Lessons from an antibody against an acyl carrier protein

Look first at Leu34 of the target, a greasy side chain in a helix, flanked by Ser33 and the acidic Asp35. What should an antibody place against it? The target is the acyl carrier protein (ACP) of a Mycoplasmatota bacterium, and in this family the serine of the Asp-Ser-Leu motif, here Ser33, carries the phosphopantetheine arm. Around Leu34 lie more nonpolar residues (Val26, Leu36, Ala37, Leu56, Met57), a rim of acids (Asp35, Glu38, Glu44, Asp53) and a few bases (Arg17, Lys27, Lys30).

Everything said here about structure and binding was computed; none of it was measured.

Target sequence: MENVKAKIIENFTRLARKKVVETDVVKDLKIDSLDLAEIIVLAEEEFNISISDQELMQIVTVQDVVDLVLSKV

The binder is an antibody Fv, numbered sequentially along each chain.

Starting antibody, heavy and light chains: VH: EVKLVESGGGLVKPGGSLKLSCAASGFTVSDYEMSWVRQTPEKRLEWVVSISSSGSIAYLDSVKGRFTVSRDNARNILYLQMTSLRSEDTAMYFCARLRELDDDYTYGMDVWGAGTSVTVSS VL: DVLMTQTPLSLPVSLGDQASISCRSSQTILDDSDYFSFDWFLQKPGQSPKLLIYKVSNRFSGVPDRFSGSGSGTDFTLKISRVEAEDLGVYYCFQSLLRTHTFGGGTKLEIK

Folding the sequences together gives this model.
């Protein structure tokens, strides 16, 4: 019963203060880098995984975050 | 016009506590990401903590669980509560503002205070 | 857990010389990431650090055009085309990526 996509979209929606879909480009959501880091930490804690900053450098879309988390669960 | 003034430093024994203040003028602290950066006696700079405008926080690993950043928005002050202090925490502590420097989501520490000195010694 | 190694530690120059300061990251940095920042700071004697260069190569407001930054991957360089007395102090590189924030060890620029 993993709902990785839904949880990540929920956190992006809260910080961006608007509706977010998985195809959205992260930088266009106007959240700052520390807020993005918070989303990643929350995912690490929720799903008991570890993500390096090097892995995060490749992120463009919300779906990229979802895919990265899924690769670690 | 834009200014940061740190205070609250001093001499403390290992295991002790201090609370640093950073009073801001010319801008609203809660509108910006703010950081604490320290400079050791050997002149090395070390980032300590940042807090975003939305309240997201990241700490240097060696201070997690010992240091807490917070803001008093009514007084326009950034705080650093330090506990369980160690000799390696001895440093000049600066607060700094991060500002978006262009419209390409590029941020930099554009304003620094003059610092407040913390000495942790037996 | 990025290490930033600056060379040289001390750089004595004559006024008017070119100066070059290197900073090496222990990890490859993709400079097309929106969440990567690589900056240079100057700390003059008795002062707090001041932003000089941001995002590898952009001069901060008021910084003379004799300062230039460049680099990619693991290797970054600050150049001063013609050193002036006001350029004295310690230069620090700084890298951040989301949760990682690391200063280099510093390079002291000194005249003579």
């Amino acid at each position: 019963m993993e709902n990785v996509k839904a949880k990540i979209i929920e956190n992006f929606t809260r910080l961006a203060r608007k509706k977010v879909v998985e195809t959205d480009v992260v930088k266009d959501l106007k959240i700052d880098s520390l807020d993005l880091a918070e989303i990643i930490v929350l995912a690490e804690e929720e799903f008991n995984i570890s993500i390096s900053d090097q892995e995060l450098m490749q992120i463009v879309t919300v779906q990229d975050v979802v895919d990265l988390v899924l690769s670690k669960v | 016009e834009v200014k940061l003034v740190e205070s609250g430093g001093g001499l403390v024994k290992p295991g002790g506590s201090l609370k640093l203040s950073c009073a801001a003028s010319g801008f609203t602290v809660s509108d910006y990401e703010m950081s604490w950066v320290r400079q050791t006696p050997e002149k090395r700079l070390e980032w300590v903590v940042s807090i975003s405008s939305s309240g997201s926080i990241a700490y240097l690993d060696s201070v997690k669980g010992r240091f807490t950043v917070s803001r008093d928005n009514a007084r326009n002050i950034l705080y650093l509560q330090m506990t369980s202090l160690r000799s390696e925490d001895t440093a000049m502590y600066f607060c700094a503002r991060l500002r978006e420097l262009d419209d390409d989501y590029t941020y930099g520490m554009d304003v620094w205070g003059a610092g407040t000195s913390v000495t942790v010694s037996s | 857990d990025v290490l930033m190694t600056q060379t040289p530690l001390s750089l004595p120059v004559s006024l008017g010389d070119q100066a070059s300061i290197s900073c090496r990251s222990s990890q490859t940095i993709l400079d097309d990431s929106d969440y990567f920042s690589f900056d240079w700071f100057l700390q003059k004697p008795g002062q707090s650090p001041k932003l000089l260069i941001y995002k590898v190569s952009n001069r901060f407001s008021g910084v003379p055009d004799r300062f230039s930054g460049s680099g990619s991957g693991t290797d970054f360089t600050l150049k001063i085309s013609r050193v002036e007395a006001e350029d004295l102090g310690v230069y620090y590189c700084f890298q951040s990526l989301l949760r990682t924030h690391t200063f280099g060890g510093g390079t002291k620029l000194e005249i003579k």

At the outset heavy Ser52, Ser54 and Ser56 all hydrogen-bond to the target's Asp35, light Asp34 forms a salt bridge with Lys27, and light Arg99 forms salt bridges with Glu44 and Asp53. Each trial below is compared with the parent sequence, meaning the best design so far.

1. Describe the change in predicted affinity resulting from Asp34Ile in CDR-L1 of the light chain. The aspartate packs on the target's Lys27 and forms a salt bridge with it. Predicted affinity holds steady, and the parent sequence stays as it was. Ile34 now packs on Val26, Leu36 and Ile59. Perhaps the new nonpolar contacts roughly repay the lost salt bridge.

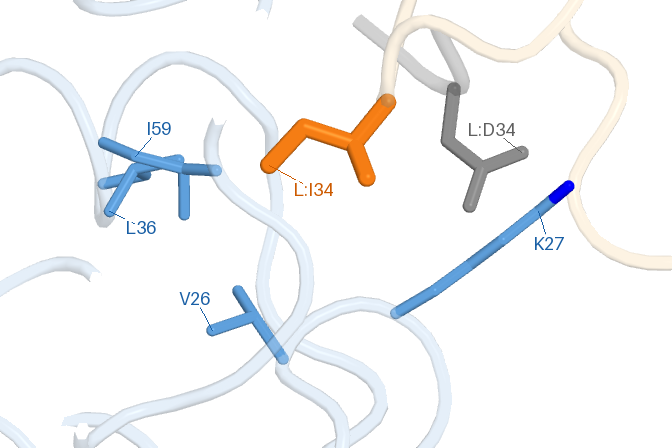
Light Asp34Ile, with the old side chain in gray, the new one in orange and the target's Val26, Lys27, Leu36 and Ile59 in blue. Here and below, any dashes link polar atoms that lie close in one sampled model; some don't hold up in repeat predictions, and the text doesn't count them.

2. May I ask whether the variant with heavy Ser56Lys and heavy Tyr105Gln is predicted to bind more or less avidly than the parent sequence? Ser56, in CDR-H2, packs on the target's Leu34, Asp35 and Glu38 and hydrogen-bonds to Asp35; Tyr105, in CDR-H3, packs on Lys27 and Lys30 and hydrogen-bonds to Lys30. Less avidly, so neither change is kept. Lys56 does gain salt bridges with Asp35 and Glu38, but Gln105 has no steady contact. Losing the tyrosine's ring may outweigh the new charge pairs, though the two changes were never separated.

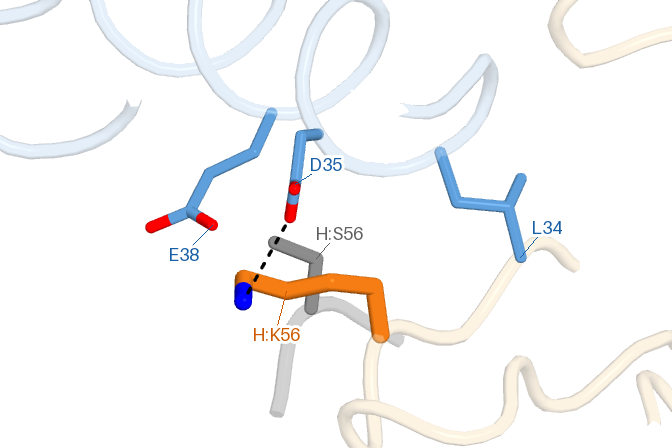
Heavy Ser56Lys beside the target's Leu34, Asp35 and Glu38.

3. How is predicted binding affected by heavy Ser54Pro? Ser54, in CDR-H2, hydrogen-bonds to the target's Asp35. It isn't, really, and the parent sequence is unchanged. Pro54 cannot replace that hydrogen bond with its side chain, but it packs on Asp35 instead. The serine's single bond was probably worth little.

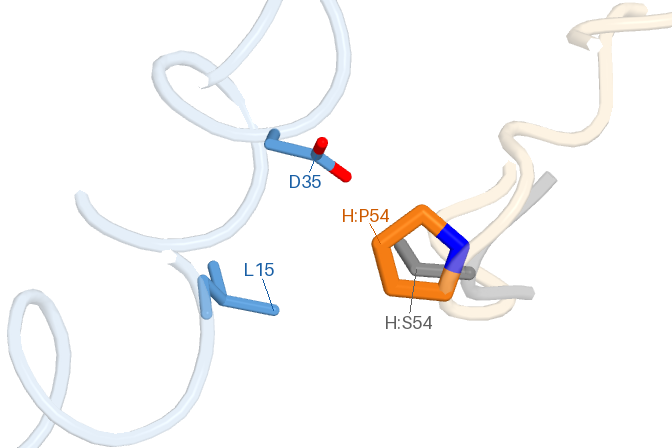
Heavy Ser54Pro beside the target's Leu15 and Asp35.

4. Is the pair heavy Ser54Arg and light Thr28Phe a gain-of-affinity substitution? Ser54 again offers its hydrogen bond to Asp35, while Thr28, in CDR-L1, reaches the target's Gln54 through a backbone hydrogen bond. Yes, predicted affinity improves, and both changes join the parent sequence. Arg54 packs on Arg17 and Asp35 and hydrogen-bonds to the backbone of Leu15, despite lying near the like charge of Arg17. Phe28 keeps the backbone bond. The arginine's longer reach is a plausible reason, but the pair was tested only together.

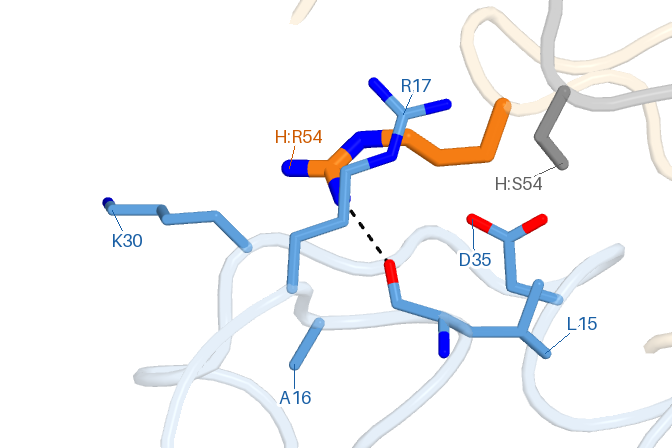
Heavy Ser54Arg beside the target's Leu15, Ala16, Arg17, Lys30 and Asp35.

5. Determine whether the heavy Ser52Trp variant retains, exceeds or falls short of the predicted binding of the parent sequence. Ser52, in CDR-H2, packs on the target's Leu34 and hydrogen-bonds to Asp35. It falls far short, and serine stays. Trp52 packs on Leu34 and Ala37, but its hydrogen bond to Asp35 is gone and the whole pose shifts. Arg54 gains a salt bridge with Asp35 while losing its contacts with Leu15 and Arg17. The likely trouble is bulk: tryptophan seems too large for this spot.

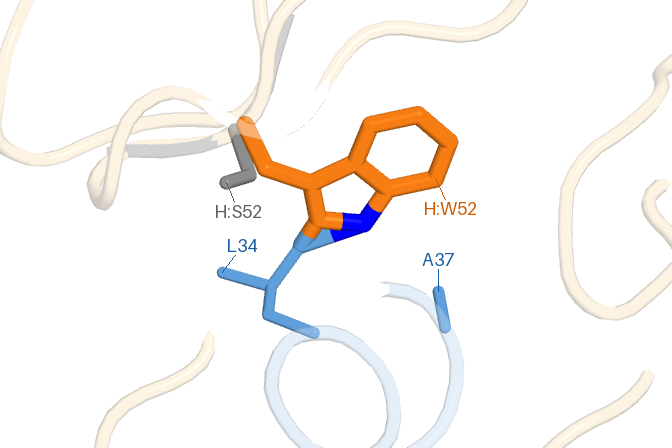
Heavy Ser52Trp beside the target's Leu34 and Ala37, with the old binder laid onto the new pose.

6. Do heavy Ser50Lys, heavy Arg54Thr and light Tyr35Trp, made together, leave the predicted affinity intact? Ser50 only grazes the target's Leu34; Arg54 has the contacts described in trial 4; Tyr35, in CDR-L1, packs on Ser33 and Leu36. No, predicted affinity drops, and the parent sequence stands. Lys50 now packs on Leu34, Thr54 keeps only Asp35, and Trp35 spreads over Val26, Lys27, Leu36 and Ile59. More contact at two positions has not helped. The shorter, uncharged Thr54 may contribute to the loss, but the contacts do not settle which change matters.

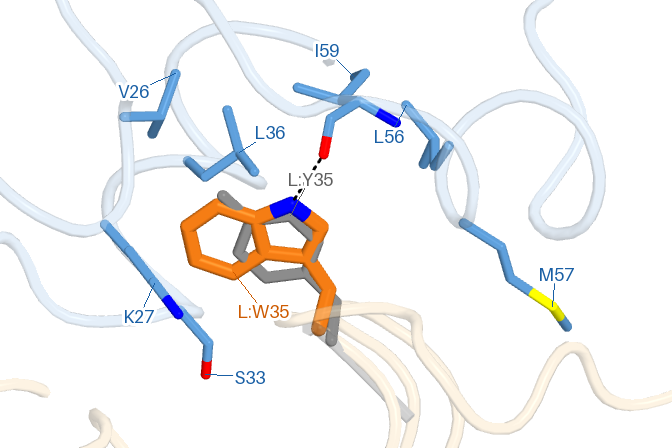
Light Tyr35Trp beside the target's Val26, Lys27, Ser33, Leu36, Leu56, Met57 and Ile59.

7. Describe the change in predicted affinity resulting from heavy Ile57Pro, light Leu30Met and light Asp34Glu. Ile57 has only a slight contact with the target's Leu34, Leu30 packs on Met57, and Asp34 holds its salt bridge with Lys27. Predicted affinity falls, and none of the three is kept. Pro57 loses steady contact, Met30 still packs on Met57, and Glu34 touches Lys27 without the salt bridge. That lost charge pair could be part of the cause, yet trial 1 gave it up at no clear cost, so the reason remains open.

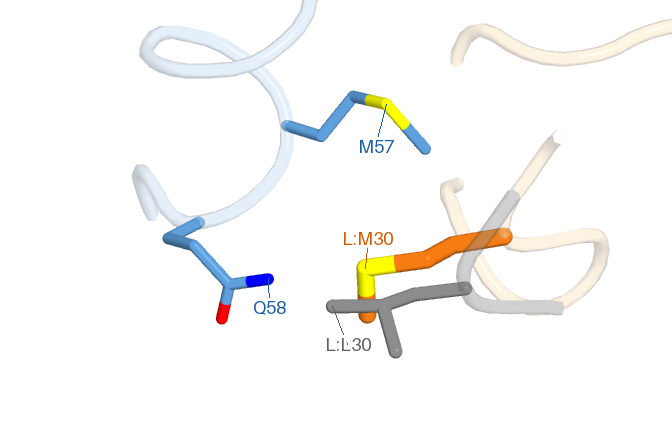
Light Leu30Met beside the target's Met57 and Gln58.

8. May I ask whether the light Tyr35Asp variant is predicted to bind the target more or less avidly than the parent sequence? Tyr35 packs on Ser33 and Leu36. Less avidly, so tyrosine stays. Asp35 of the binder touches only Ser33. This change stands alone, so the loss belongs to it: a small, charged side chain probably makes a poor substitute for an aromatic ring beside Leu36.

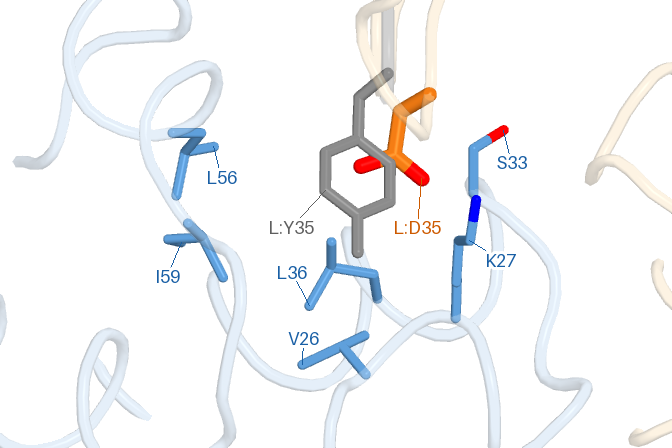
Light Tyr35Asp beside the target's Val26, Lys27, Ser33, Leu36, Leu56 and Ile59.

9. How is predicted binding affected by light Leu30Ile, Asp34Ile and Leu98Ile together? Leu30 packs on the target's Met57, Asp34 pairs with Lys27, and Leu98, in CDR-L3, packs on Ser33, Leu36, Asp53 and Leu56. Positively, and all three isoleucines enter the parent sequence. Ile30 stays on Met57, Ile34 packs on Val26, Lys27, Leu36 and Ile59, and Ile98 on Leu36, Ala37 and Leu56. A better nonpolar match is the likely theme. Asp34Ile alone made no clear difference in the starting antibody, so the gain cannot be assigned to it.

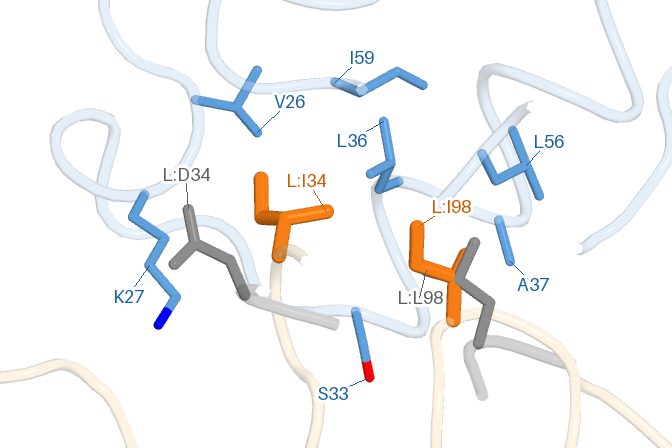
Light Leu98Ile and Asp34Ile beside the target's Val26, Lys27, Ser33, Leu36, Ala37, Leu56 and Ile59.

10. Is heavy Ser50Gly a gain-of-affinity substitution? Ser50, in CDR-H2, packs on the target's Leu34. Yes, predicted affinity improves, and Gly50 joins the parent sequence. Curiously, glycine has less contact with Leu34 than serine had. Elsewhere, Arg54 gains a hydrogen bond to the backbone of Lys30. The smaller residue may let its neighbors settle better, though the contacts only hint at this.

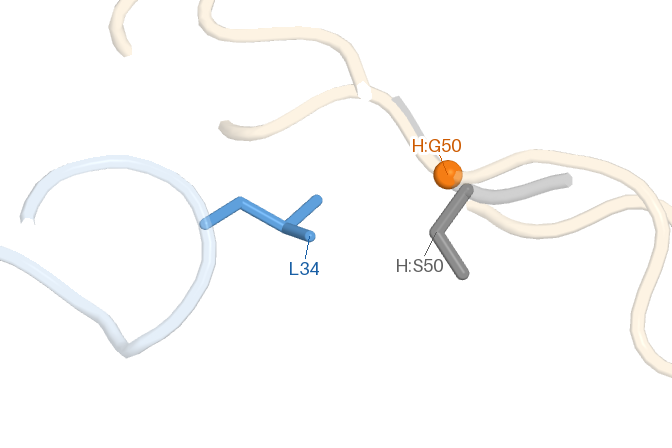
Heavy Ser50Gly beside the target's Leu34.

11. Determine whether the variant with heavy Ser53Ile, light Ile30Asn and light Tyr35Gly retains, exceeds or falls short of the predicted binding of the parent sequence. Ser53 lightly brushes Arg17 and Asp32; Ile30 packs on Met57 and Gln58; Tyr35 packs on Val26, Lys27, Asp32, Ser33 and Leu36 and hydrogen-bonds to the backbone of Ile31. It falls short, and the parent sequence is kept. Ile53 and Asn30 make only slight contacts, and Gly35 hardly meets Ser33. Removing the tyrosine's side chain probably hurts, as trial 8 suggests, but the shares of the other two are unknown.

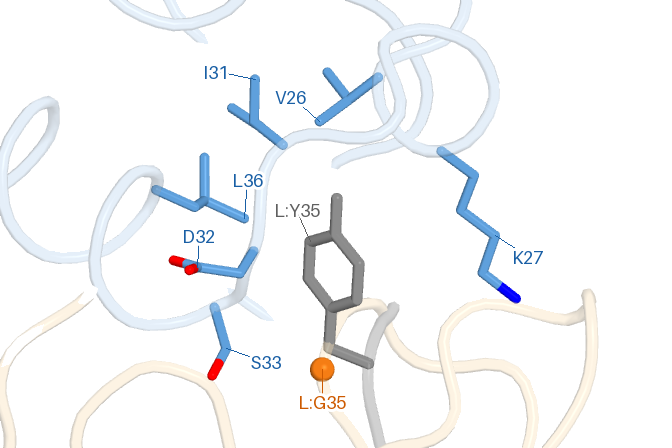
Light Tyr35Gly beside the target's Val26, Lys27, Ile31, Asp32, Ser33 and Leu36.

12. Do heavy Tyr105Glu, light Ser33Lys and light Thr100Pro leave the predicted affinity intact? Tyr105 packs on the target's Lys27, light Ser33 packs on Met57, and Thr100 makes a slight contact with Asp53. No, predicted affinity drops steeply, and all three are dropped. Glu105 and Pro100 have no steady contact, Lys33 skims Met57 and Ile59, and light Gln27 and Ile30 no longer pack on Met57. A charged lysine suits nonpolar Met57 poorly, which may explain part of the loss.

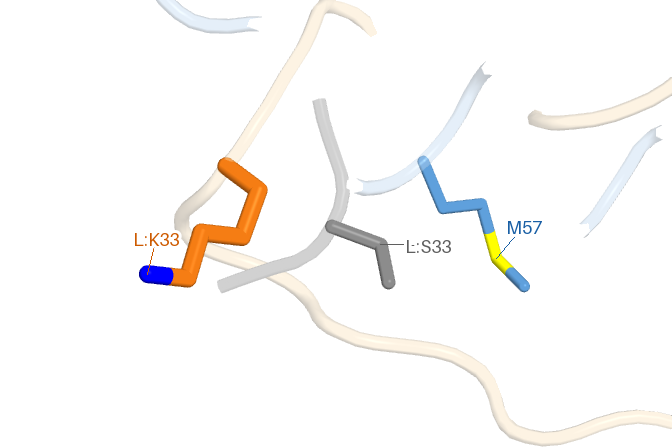
Light Ser33Lys beside the target's Met57.

13. Describe the change in predicted affinity resulting from heavy Arg54Leu, light Ser33Asp and light Ile98Gln. Arg54 packs on Arg17 and Asp35 and hydrogen-bonds to the backbone of Lys30; light Ser33 packs on Met57; Ile98 packs on Leu36, Ala37 and Leu56. Predicted affinity falls sharply, and the parent sequence remains. Leu54 packs on Leu15, Arg17 and Asp35 without the hydrogen bond, Asp33 still meets Met57, and Gln98 loses Ala37. Putting polar glutamine among nonpolar residues is a likely cost, but not the only candidate.

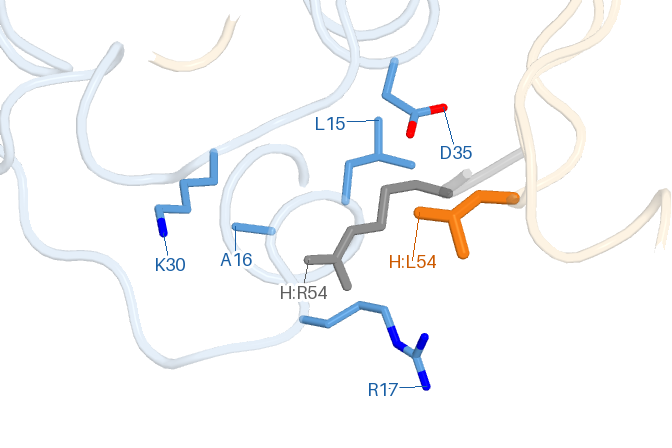
Heavy Arg54Leu beside the target's Leu15, Ala16, Arg17, Lys30 and Asp35.

14. May I ask whether the variant with heavy Gly50Pro, heavy Ser56Ile and light Arg99Lys is predicted to bind more or less avidly than the parent sequence? Gly50 grazes Leu34; Ser56 hydrogen-bonds to Asp35 and Glu38; Arg99, in CDR-L3, forms salt bridges with Glu44 and Asp53 and hydrogen-bonds to the backbone of Ile51. Far less avidly, so nothing is carried forward. Pro50 packs on Leu34, Ile56 packs on Leu15, Leu34 and Glu38, and Lys99 keeps Glu44 but not the salt bridge with Asp53. Lost polar pairing with the target's acids is a reasonable suspect, shared between two of the changes.

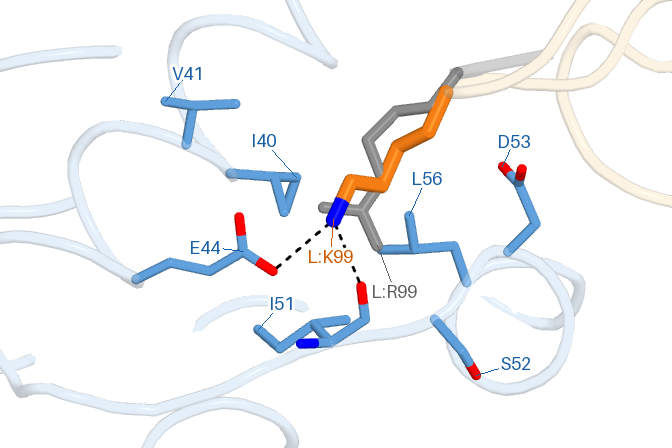
Light Arg99Lys beside the target's Ile40, Val41, Glu44, Ile51, Ser52, Asp53 and Leu56.

15. How is predicted binding affected by light Phe28Leu? Phe28 has only slight contact with the target's Gln54 and Met57. It isn't, really, and phenylalanine stays. Leu28 has an equally light contact with Met57. With so little touching the target, one nonpolar side chain probably serves about as well as the other.

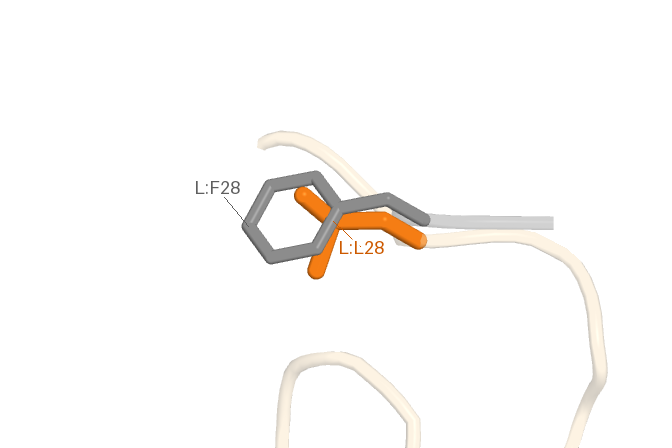
Light Phe28Leu, with no target residue close enough to be drawn.

16. Is the combination of heavy Gly50Val, heavy Arg54Lys and light Ile98Gly a gain-of-affinity substitution? Gly50 lies lightly against Leu34, Arg54 has the contacts given in trial 13, and Ile98 packs on Leu36, Ala37 and Leu56. No, it greatly reduces predicted affinity, and the parent sequence holds. Val50 packs on Leu34, and Lys54 forms a salt bridge with Asp35 and keeps its hydrogen bond to the backbone of Lys30. Gly98, however, barely reaches Ser33 and Ala37. Losing that nonpolar side chain is a likely part of the damage.

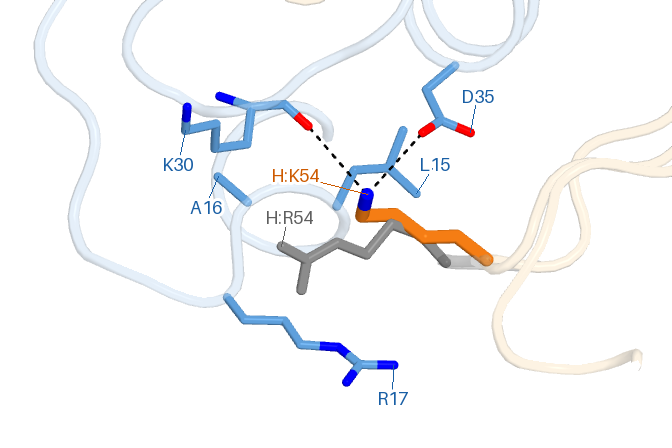
Heavy Arg54Lys beside the target's Leu15, Ala16, Arg17, Lys30 and Asp35.

The best design is therefore the parent sequence as it stood after trial 10, with heavy Gly50 and Arg54 and light Phe28, Ile30, Ile34 and Ile98. Its predicted affinity is far above that of the starting antibody.

Final antibody, heavy and light chains: VH: EVKLVESGGGLVKPGGSLKLSCAASGFTVSDYEMSWVRQTPEKRLEWVVGISSRGSIAYLDSVKGRFTVSRDNARNILYLQMTSLRSEDTAMYFCARLRELDDDYTYGMDVWGAGTSVTVSS VL: DVLMTQTPLSLPVSLGDQASISCRSSQFIIDDSIYFSFDWFLQKPGQSPKLLIYKVSNRFSGVPDRFSGSGSGTDFTLKISRVEAEDLGVYYCFQSLIRTHTFGGGTKLEIK

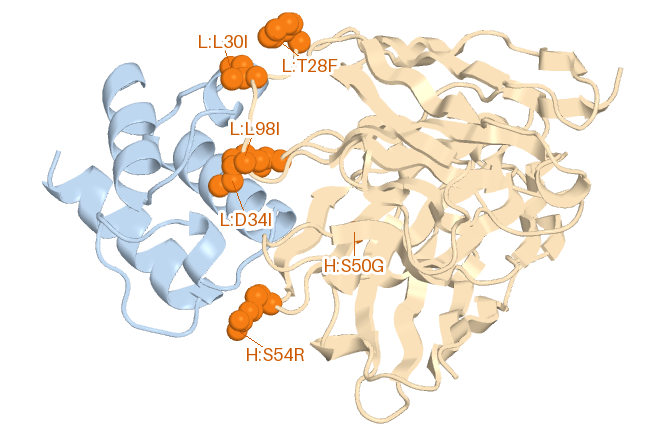
The whole final complex, target in pale blue and binder in pale orange, with the side chains that differ from the start as orange spheres.

So what does this target want from a binder? Around Leu34, the predictions favor small residues in CDR-H2: glycine at heavy 50, and serine at heavy 52, where tryptophan alone costs a great deal. Larger residues at 50 appear only in losing combinations, so their own cost is uncertain. Serine at heavy 56 meets Asp35 and Glu38; lysine and isoleucine there also lost in company.

At heavy 54 the predictions favor arginine, which arrived with light Phe28. Threonine, leucine and lysine all sit in weaker designs, but never alone. In CDR-H3, Tyr105 lies against Lys27, and neither glutamine nor glutamate kept a steady contact there.

On the light chain, Tyr35 is the clearest requirement: aspartate alone weakens predicted binding, and tryptophan and glycine fare no better in combination. Isoleucines at 30, 34 and 98 suit the nonpolar surface from Val26 to Ile59 as a set, and the predictions advise against polar or missing side chains at 98, with the usual doubt about shared trials. Arg99 is worth keeping for Glu44 and Asp53, while position 28 looks tolerant of either phenylalanine or leucine. In short, the predictions favor nonpolar side chains over the greasy center, polar or basic ones facing the acids, and little bulk where CDR-H2 crosses Leu34.